Reading the edits to a nanobody against a Thermoproteus protein

The target, the PAE0736-like N-terminal domain-containing protein from Thermoproteus (possibly one domain of it): MAVILATTIGGKEAAIARDLCDCLYGQGDTAVVCEPISPGVFYAKFSDKSVLDRCLSMKYFKAMIKRVELYDGVSDSAPSQGYSRARRVGKYIFIKF

The starting nanobody: QVQLQESGGGLVQAGGSLRLSCAASGRIRVILIFGWYRQAPGKERELVATISKGGSTNYADSVRGRFTIARDNAKNTVYLQMNSLNPEDTAVYYCNAELILEGSPDQEWYWGQGTQVTVSS

The predicted pose of the binder on its target:
């Protein structure tokens, strides 16, 4: 499982996150989680990068999502080891191995 | 990004001393907490000592009274003075920094690559 941190227009993050997970699920990625974090920011956990890229290439998502950053994991607490960098965004911690 | 570079490790006789250093480089707004951790072969990484920006320290029970952590905020550097070393102190020592980068509100954590400390009997 991997995760993206995505930026949108403020106030739209919950709807766009829901729409992205609907796309991912409809394309066969059944283990998806999409959560708004703060105004203009959401994350999406996914298992199939090709499915994610197909969804993100749709005109709707290209218009609504400003930035996408790839991470190896997300949690609600910093792990003691097993990573090189961690970043807190809202109540979540995004991890790169 | 940020790099943490440890130095000062090596081979030392039991009862001896070593001083570790870790310098943080990059566009750092503030380092909130520096920490030293260690990992012996076959064991999990354990906390050794931490020091906050304001100078508050915390030590593992196994090193209290023998090790001293200090920081130089102007140089973004943390030190670990290790006295009365014994063979059980043998480990790879890792620097950790909890910080905020320039231009970001986000808290981040970084690890160094480690420096070997070997204490012979």
């Amino acid at each position: 499982m991997a995760v993206i941190l995505a930026t949108t227009i403020g106030g739209k993050e919950a709807a766009i996150a829901r729409d992205l997970c609907d796309c991912l699920y409809g394309q066969g990625d059944t283990a998806v989680v999409c959560e708004p974090i703060s105004p203009g920011v959401f994350y999406a956990k996914f298992s199939d990068k090709s499915v994610l890229d197909r969804c993100l290439s749709m005109k709707y998502f290209k218009a609504m999502i400003k930035r996408v950053e790839l991470y190896d994991g997300v949690s609600d607490s910093a792990p003691s080891q097993g990573y090189s960098r961690a970043r807190r965004v809202g109540k979540y911690i995004f991890i790169k191995f | 990004q940020v790099q943490l570079q440890e130095s000062g490790g090596g081979l030392v006789q039991a009862g001896g001393s070593l001083r570790l250093s870790c310098a943080a480089s990059g566009r750092i707004r503030v380092i909130l907490i520096f920490g030293w951790y260690r990992q012996a072969p076959g064991k999990e990484r354990e906390l050794v000592a931490t020091i906050s920006k304001g100078g508050s320290t915390n030590y593992a029970d196994s090193v209290r009274g023998r090790f001293t952590i200090a920081r130089d905020n102007a140089k973004n550097t943390v030190y670990l003075q290790m006295n009365s070393l014994n063979p059980e102190d043998t480990a790879v020592y890792y620097c950790n920094a909890e910080l905020i980068l320039e231009g970001s509100p986000d808290q981040e954590w970084y690890w160094g690559q480690g420096t070997q400390v070997t204490v012979s009997s």

The site centres on an arginine-rich target strand, Arg85 to Arg88. The binder's CDR3 pairs with it through backbone hydrogen bonds, while framework Arg45 and Trp111 meet the target's loop residues Gln81 and Tyr83. Numbering is sequential along each chain, not by an antibody scheme. All structures and outcomes here are computed predictions, untested by experiment. Each candidate edits the baseline, the best design so far.

1. What does E108W do in the binder's CDR3? It brings a predicted gain and becomes the baseline. Glu108 packs on the target's Arg87 and forms a salt bridge with Arg85. Trp108 gives up the bridge but lies against Arg85, Ala86 and Arg87, and binder Arg45 adds a hydrogen bond to the target's Gln81. A broad ring probably suits the arginines' long aliphatic stems.

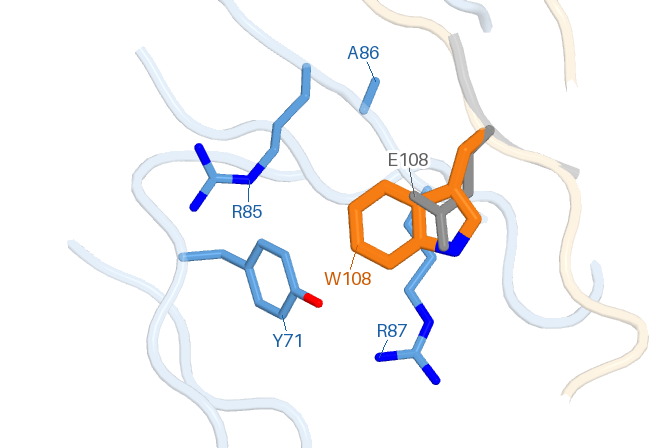
E108W beside target Arg85, Ala86 and Arg87, with the old side chain gray, the new one orange and the target's residues blue. These views use one predicted model apiece and draw its polar contacts as dashes; the text follows the consensus of the predictions, so the two can differ.

2. How do D106Q, W108R and W109N fare together? The candidate is predicted to bind worse. The binder shifts position, and Gln106 rests on target Arg54 in place of Asp106's salt bridge to Arg87. Neither Arg108 nor Asn109 keeps a steady contact, whereas both tryptophans lie along the strand. Losing two rings while making the loop more positive plausibly undoes the fit.

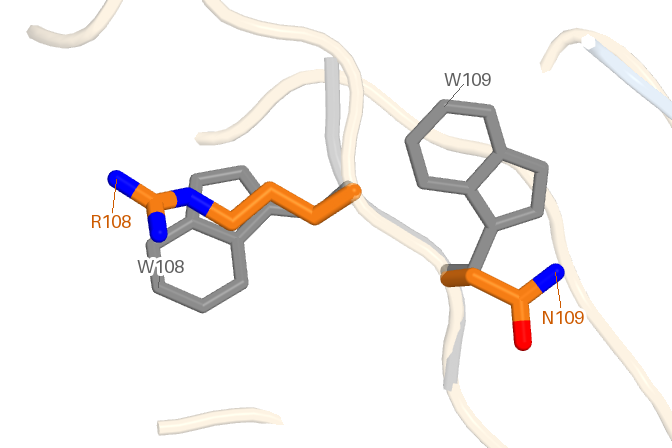
W109N and W108R, with the old binder laid onto the new pose and no target residue close enough to draw.

3. What about S104I, D106N and Y110K, all in CDR3? Predicted affinity decreases sharply, and no reliable binding arrangement emerges. Ser104 has no lasting contact to lose, but Asp106 pairs with target Arg87 and Tyr110 packs on Arg85. Removing an acid and adding a lysine near these arginines may be the trouble, though the edits cannot be separated.

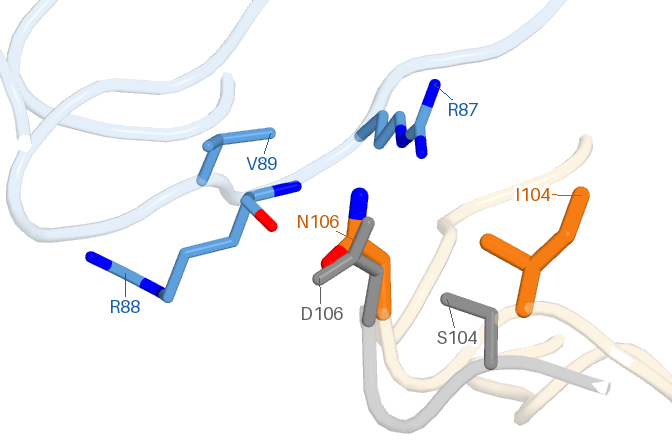
D106N and S104I laid onto the earlier pose, near target Arg87, Arg88 and Val89.

4. What follows from S104V with Y110F? The pair underperforms in silico. Val104 only grazes target Arg87, and Phe110 packs on Arg85 as the tyrosine does. However, binder Trp108 loses its contacts with Arg85 and Ala86, suggesting that one or both edits disturb how the loop sits.

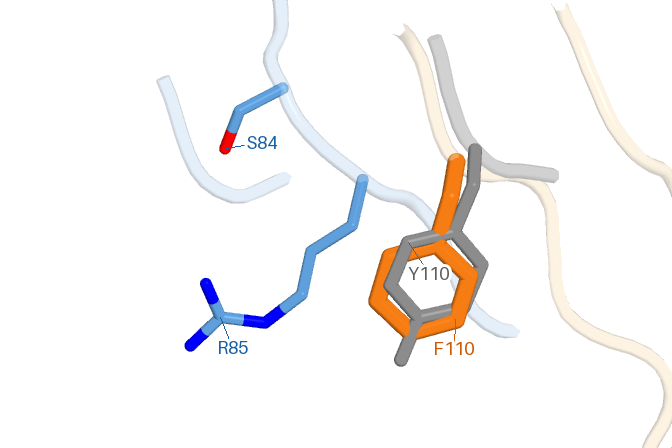
Y110F beside target Ser84 and Arg85.

5. What happens with D106R alone? It is far inferior by the score, and the binder has no dependable placement. Asp106 packs on target Arg87 and pairs with its charge. An arginine cannot make that salt bridge and would probably repel its neighbour.

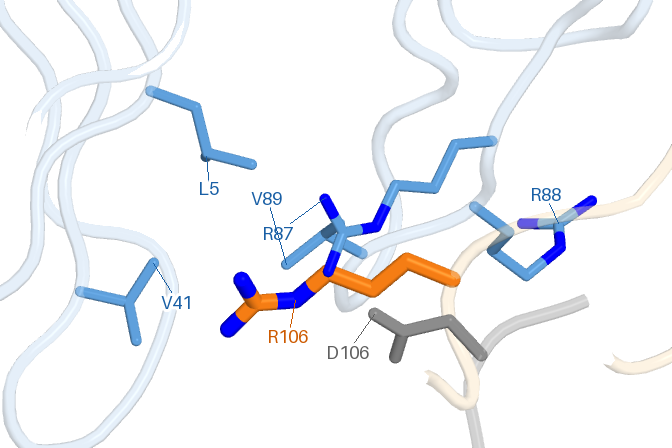
D106R laid onto the earlier pose, near target Leu5, Val41, Arg87 and Val89.

6. How does the binder respond to Q107E and W109I? Predicted affinity increases, and both edits enter the baseline. Glu107 keeps the backbone hydrogen bond to target Arg88 and adds a salt bridge with it. Ile109 keeps the backbone bond to Ala86 but packs on Tyr83, replacing the tryptophan's contacts with Ala78, Ala86, Arg88 and Ile93. The added charge could help, as could isoleucine's preference for strands.

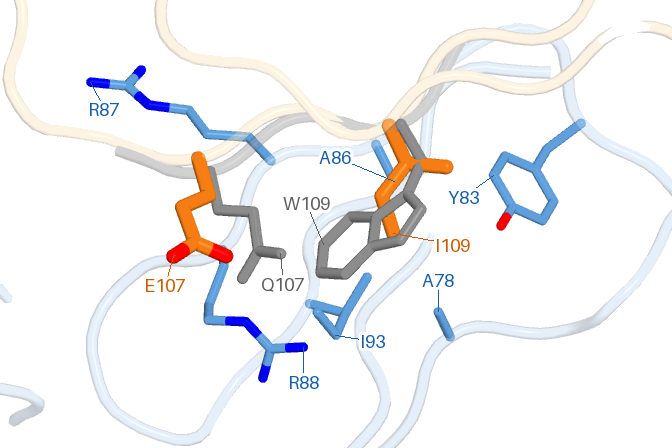
W109I and Q107E among target Tyr83, Ala86, Arg88 and Ile93.

7. Where does I33T, in CDR1, lead when paired with W108D? It leads to a predicted loss. Position 33 has no steady target contact either way. Asp108 trades the tryptophan's broad packing for contact and a salt bridge with target Arg87, while binder Asp106 loses its own bridge to that residue. The two acids may be competing for one partner.

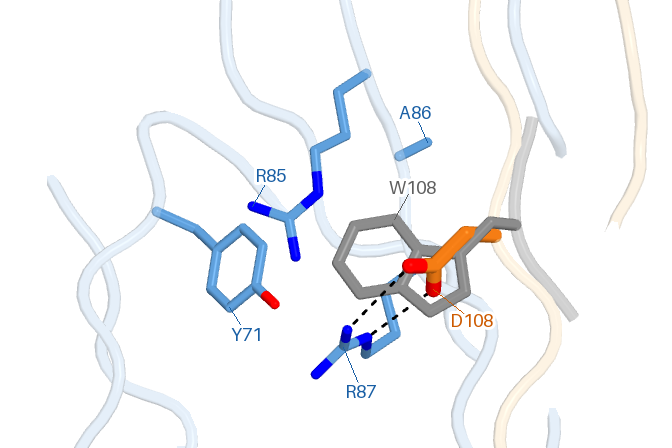
W108D beside target Arg85, Ala86 and Arg87.

8. What is the effect of D106A, I109P and Y110P? The candidate is predicted to bind much worse, in a different orientation. Ala106 just brushes target Gln27, and neither proline holds a contact, so these positions no longer engage Arg87, Tyr83, Ala86 or Arg85. Proline lacks a backbone NH and likely disrupts strand pairing.

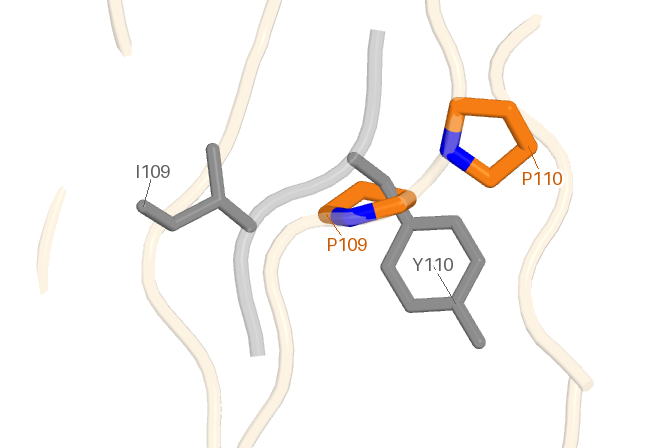
I109P and Y110P, with the old binder laid onto the new pose and no target residue near enough to show.

9. How do W108E and I109L compare with the baseline? They underperform badly in silico, leaving the binding arrangement uncertain. The edits remove the ring covering target Arg85 to Arg87 and reshape the side chain against Tyr83. The starting design accommodates Glu108, so its effect probably depends on its neighbours.

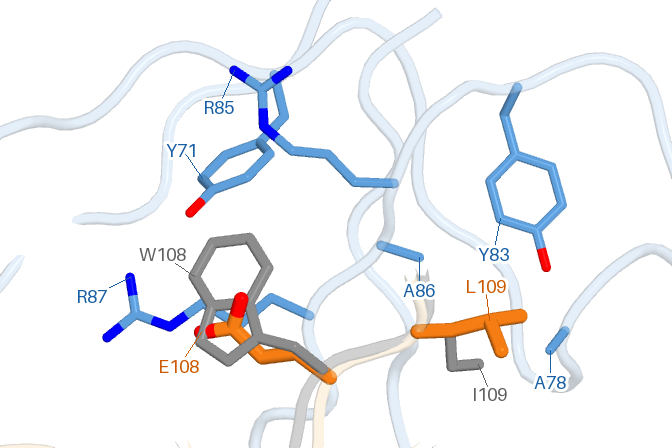
W108E and I109L laid onto the earlier pose, near target Tyr83, Arg85, Ala86 and Arg87.

10. What comes of L101G, E107Q and W108E? The result is a large predicted loss, with no trustworthy model of the complex. Leu101 has no steady target contact, but glycine could loosen CDR3. The other edits remove the charge that pairs with target Arg88 and the ring lying along the strand. Any of them may contribute.

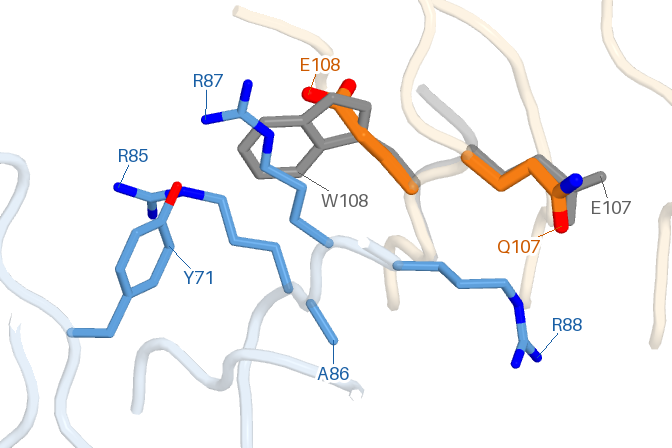
E107Q and W108E laid onto the earlier pose, near target Arg85, Arg87 and Arg88.

11. What do E107L and I109E change? Predicted affinity stays about level, and the baseline is kept. The binder nevertheless docks differently. Leu107 leaves target Arg88 for Cys23, Gln27, Arg54 and Met58, while Glu109 forms a salt bridge with Lys59 in place of the contacts with Tyr83 and Ala86. Similar outcomes can thus conceal different interfaces.

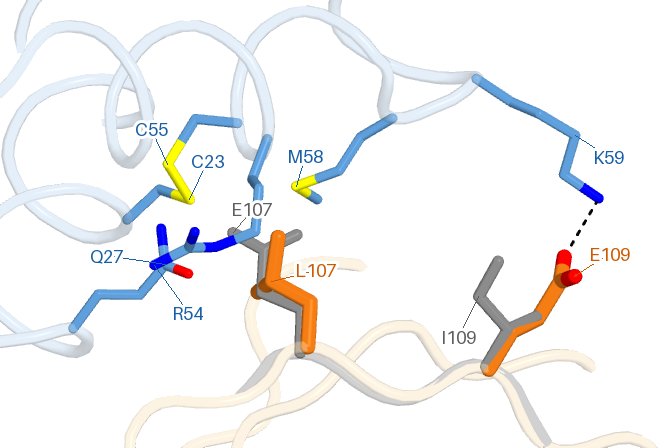
E107L and I109E near target Cys23, Gln27, Arg54, Met58 and Lys59, with the old binder laid onto the new pose.

12. How does W108D fare by itself? It is far inferior by the score, and the binder cannot be placed with confidence. Aspartate is too small to cover target Arg85, Ala86 and Arg87 as tryptophan does. It also makes positions 106 to 108 all acidic, which may crowd like charges.

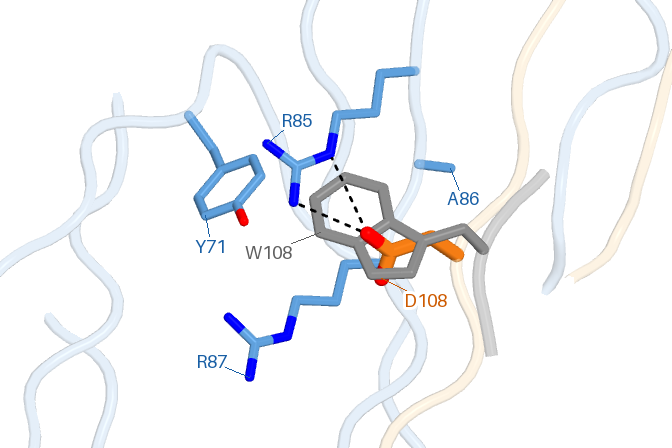
W108D laid onto the earlier pose, beside target Arg85, Ala86 and Arg87.

13. And D106W by itself? Predicted affinity decreases steeply. Trp106 packs on target Arg87 and Val89, but Asp106's salt bridge is gone. With Trp108 also present, neither position offers Arg87 a countercharge, and the extra packing apparently cannot compensate.

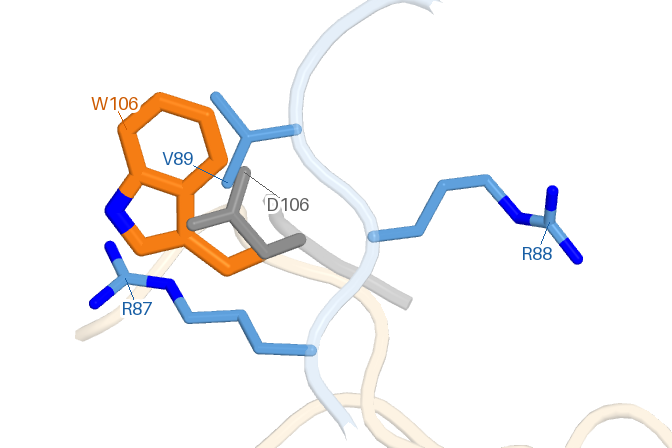
D106W beside target Arg87, Arg88 and Val89.

14. What happens when L101Q, D106W and W108D come together? The candidate outperforms the baseline in silico and replaces it. Trp106 now reaches the target's hydrophobic Leu5 and Val41 as well as Arg87 and Val89, while Asp108 takes over the salt bridge to Arg87. Gln101 lightly touches Arg87, and its share is unknown. D106W and W108D each bring a large predicted loss alone, so the likely explanation is an exchange of roles: the acid at 108 frees position 106 for a ring.

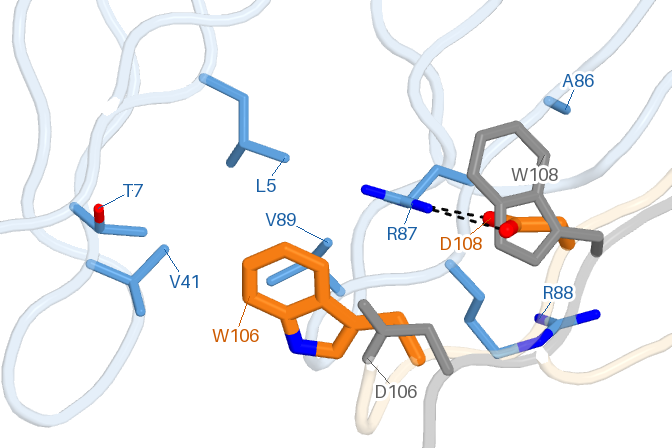
D106W and W108D among target Leu5, Val41, Arg87 and Val89.

15. What does I109W do in this setting? The candidate is predicted to bind far worse. Trp109 keeps the backbone bond and packing with target Ala86 but exchanges Tyr83 for Arg88. Binder Trp106 also loses target Leu5, and binder Trp111 loses target Ser80. The ring, tolerated in the starting design, seems here to shift anchors on both sides.

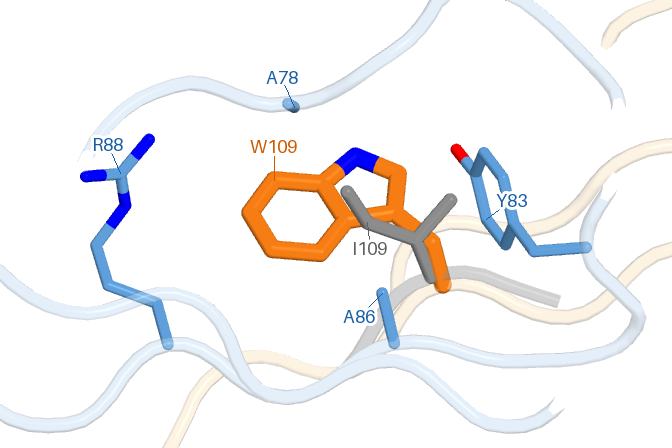
I109W among target Ala78, Tyr83, Ala86 and Arg88.

16. How do I109Y and Y110V fare? They are inferior by the score. Tyr109 holds on to target Ala86 and adds a hydrogen bond to Arg88, but leaves Tyr83. Val110 only skims Ser84 and Arg85, where tyrosine packs on Arg85, and binder Trp111 again loses target Ser80. The new bond apparently cannot repay the lost packing.

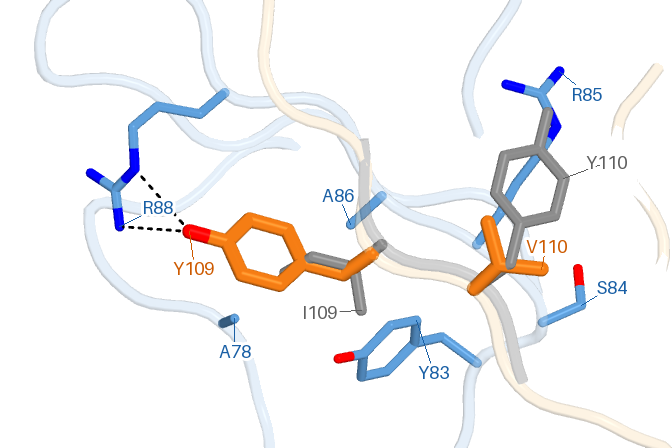
I109Y and Y110V near target Tyr83, Ser84, Arg85, Ala86 and Arg88.

The best design is candidate 14, which carries L101Q, D106W, Q107E, E108D and W109I relative to the start. It is predicted to bind far better than the starting nanobody, with a confidently modelled interface.

Its sequence: QVQLQESGGGLVQAGGSLRLSCAASGRIRVILIFGWYRQAPGKERELVATISKGGSTNYADSVRGRFTIARDNAKNTVYLQMNSLNPEDTAVYYCNAELIQEGSPWEDIYWGQGTQVTVSS

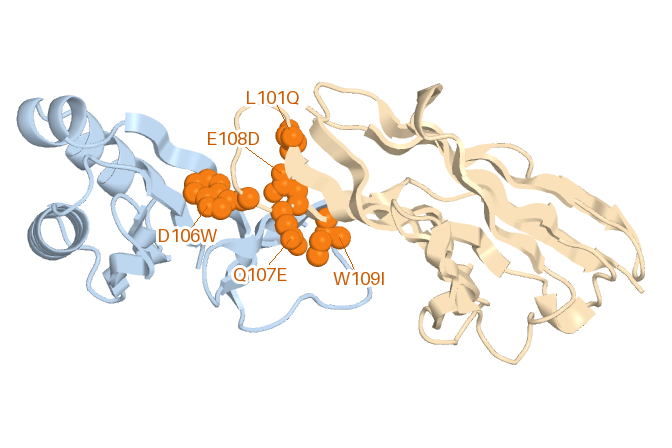
The final complex, with the target pale blue, the binder pale orange and side chains that differ from the start as orange spheres.

The predictions favor a binder that pairs with the target's strand, with backbone hydrogen bonds from binder positions 107, 109 and 111 to target Arg88, Ala86 and Ser84. They favor one acid facing Arg87, best as Asp108 alongside Trp106, whose ring covers Leu5, Val41 and Val89. Glu107 is retained, although the best design shows only its backbone bond. Compact, hydrophobic Ile109 suits Tyr83 and Ala86, and aromatic Tyr110 suits Arg85. In the framework, Trp111 holds the target's Ser80 and Tyr83, and Arg45 holds Gln81.

The predictions disfavor added positive charge near the arginines, prolines in the pairing strand and, once Trp106 is in place, large rings at 109. Positions 106 and 108 are best chosen together, avoiding two aspartates or two tryptophans.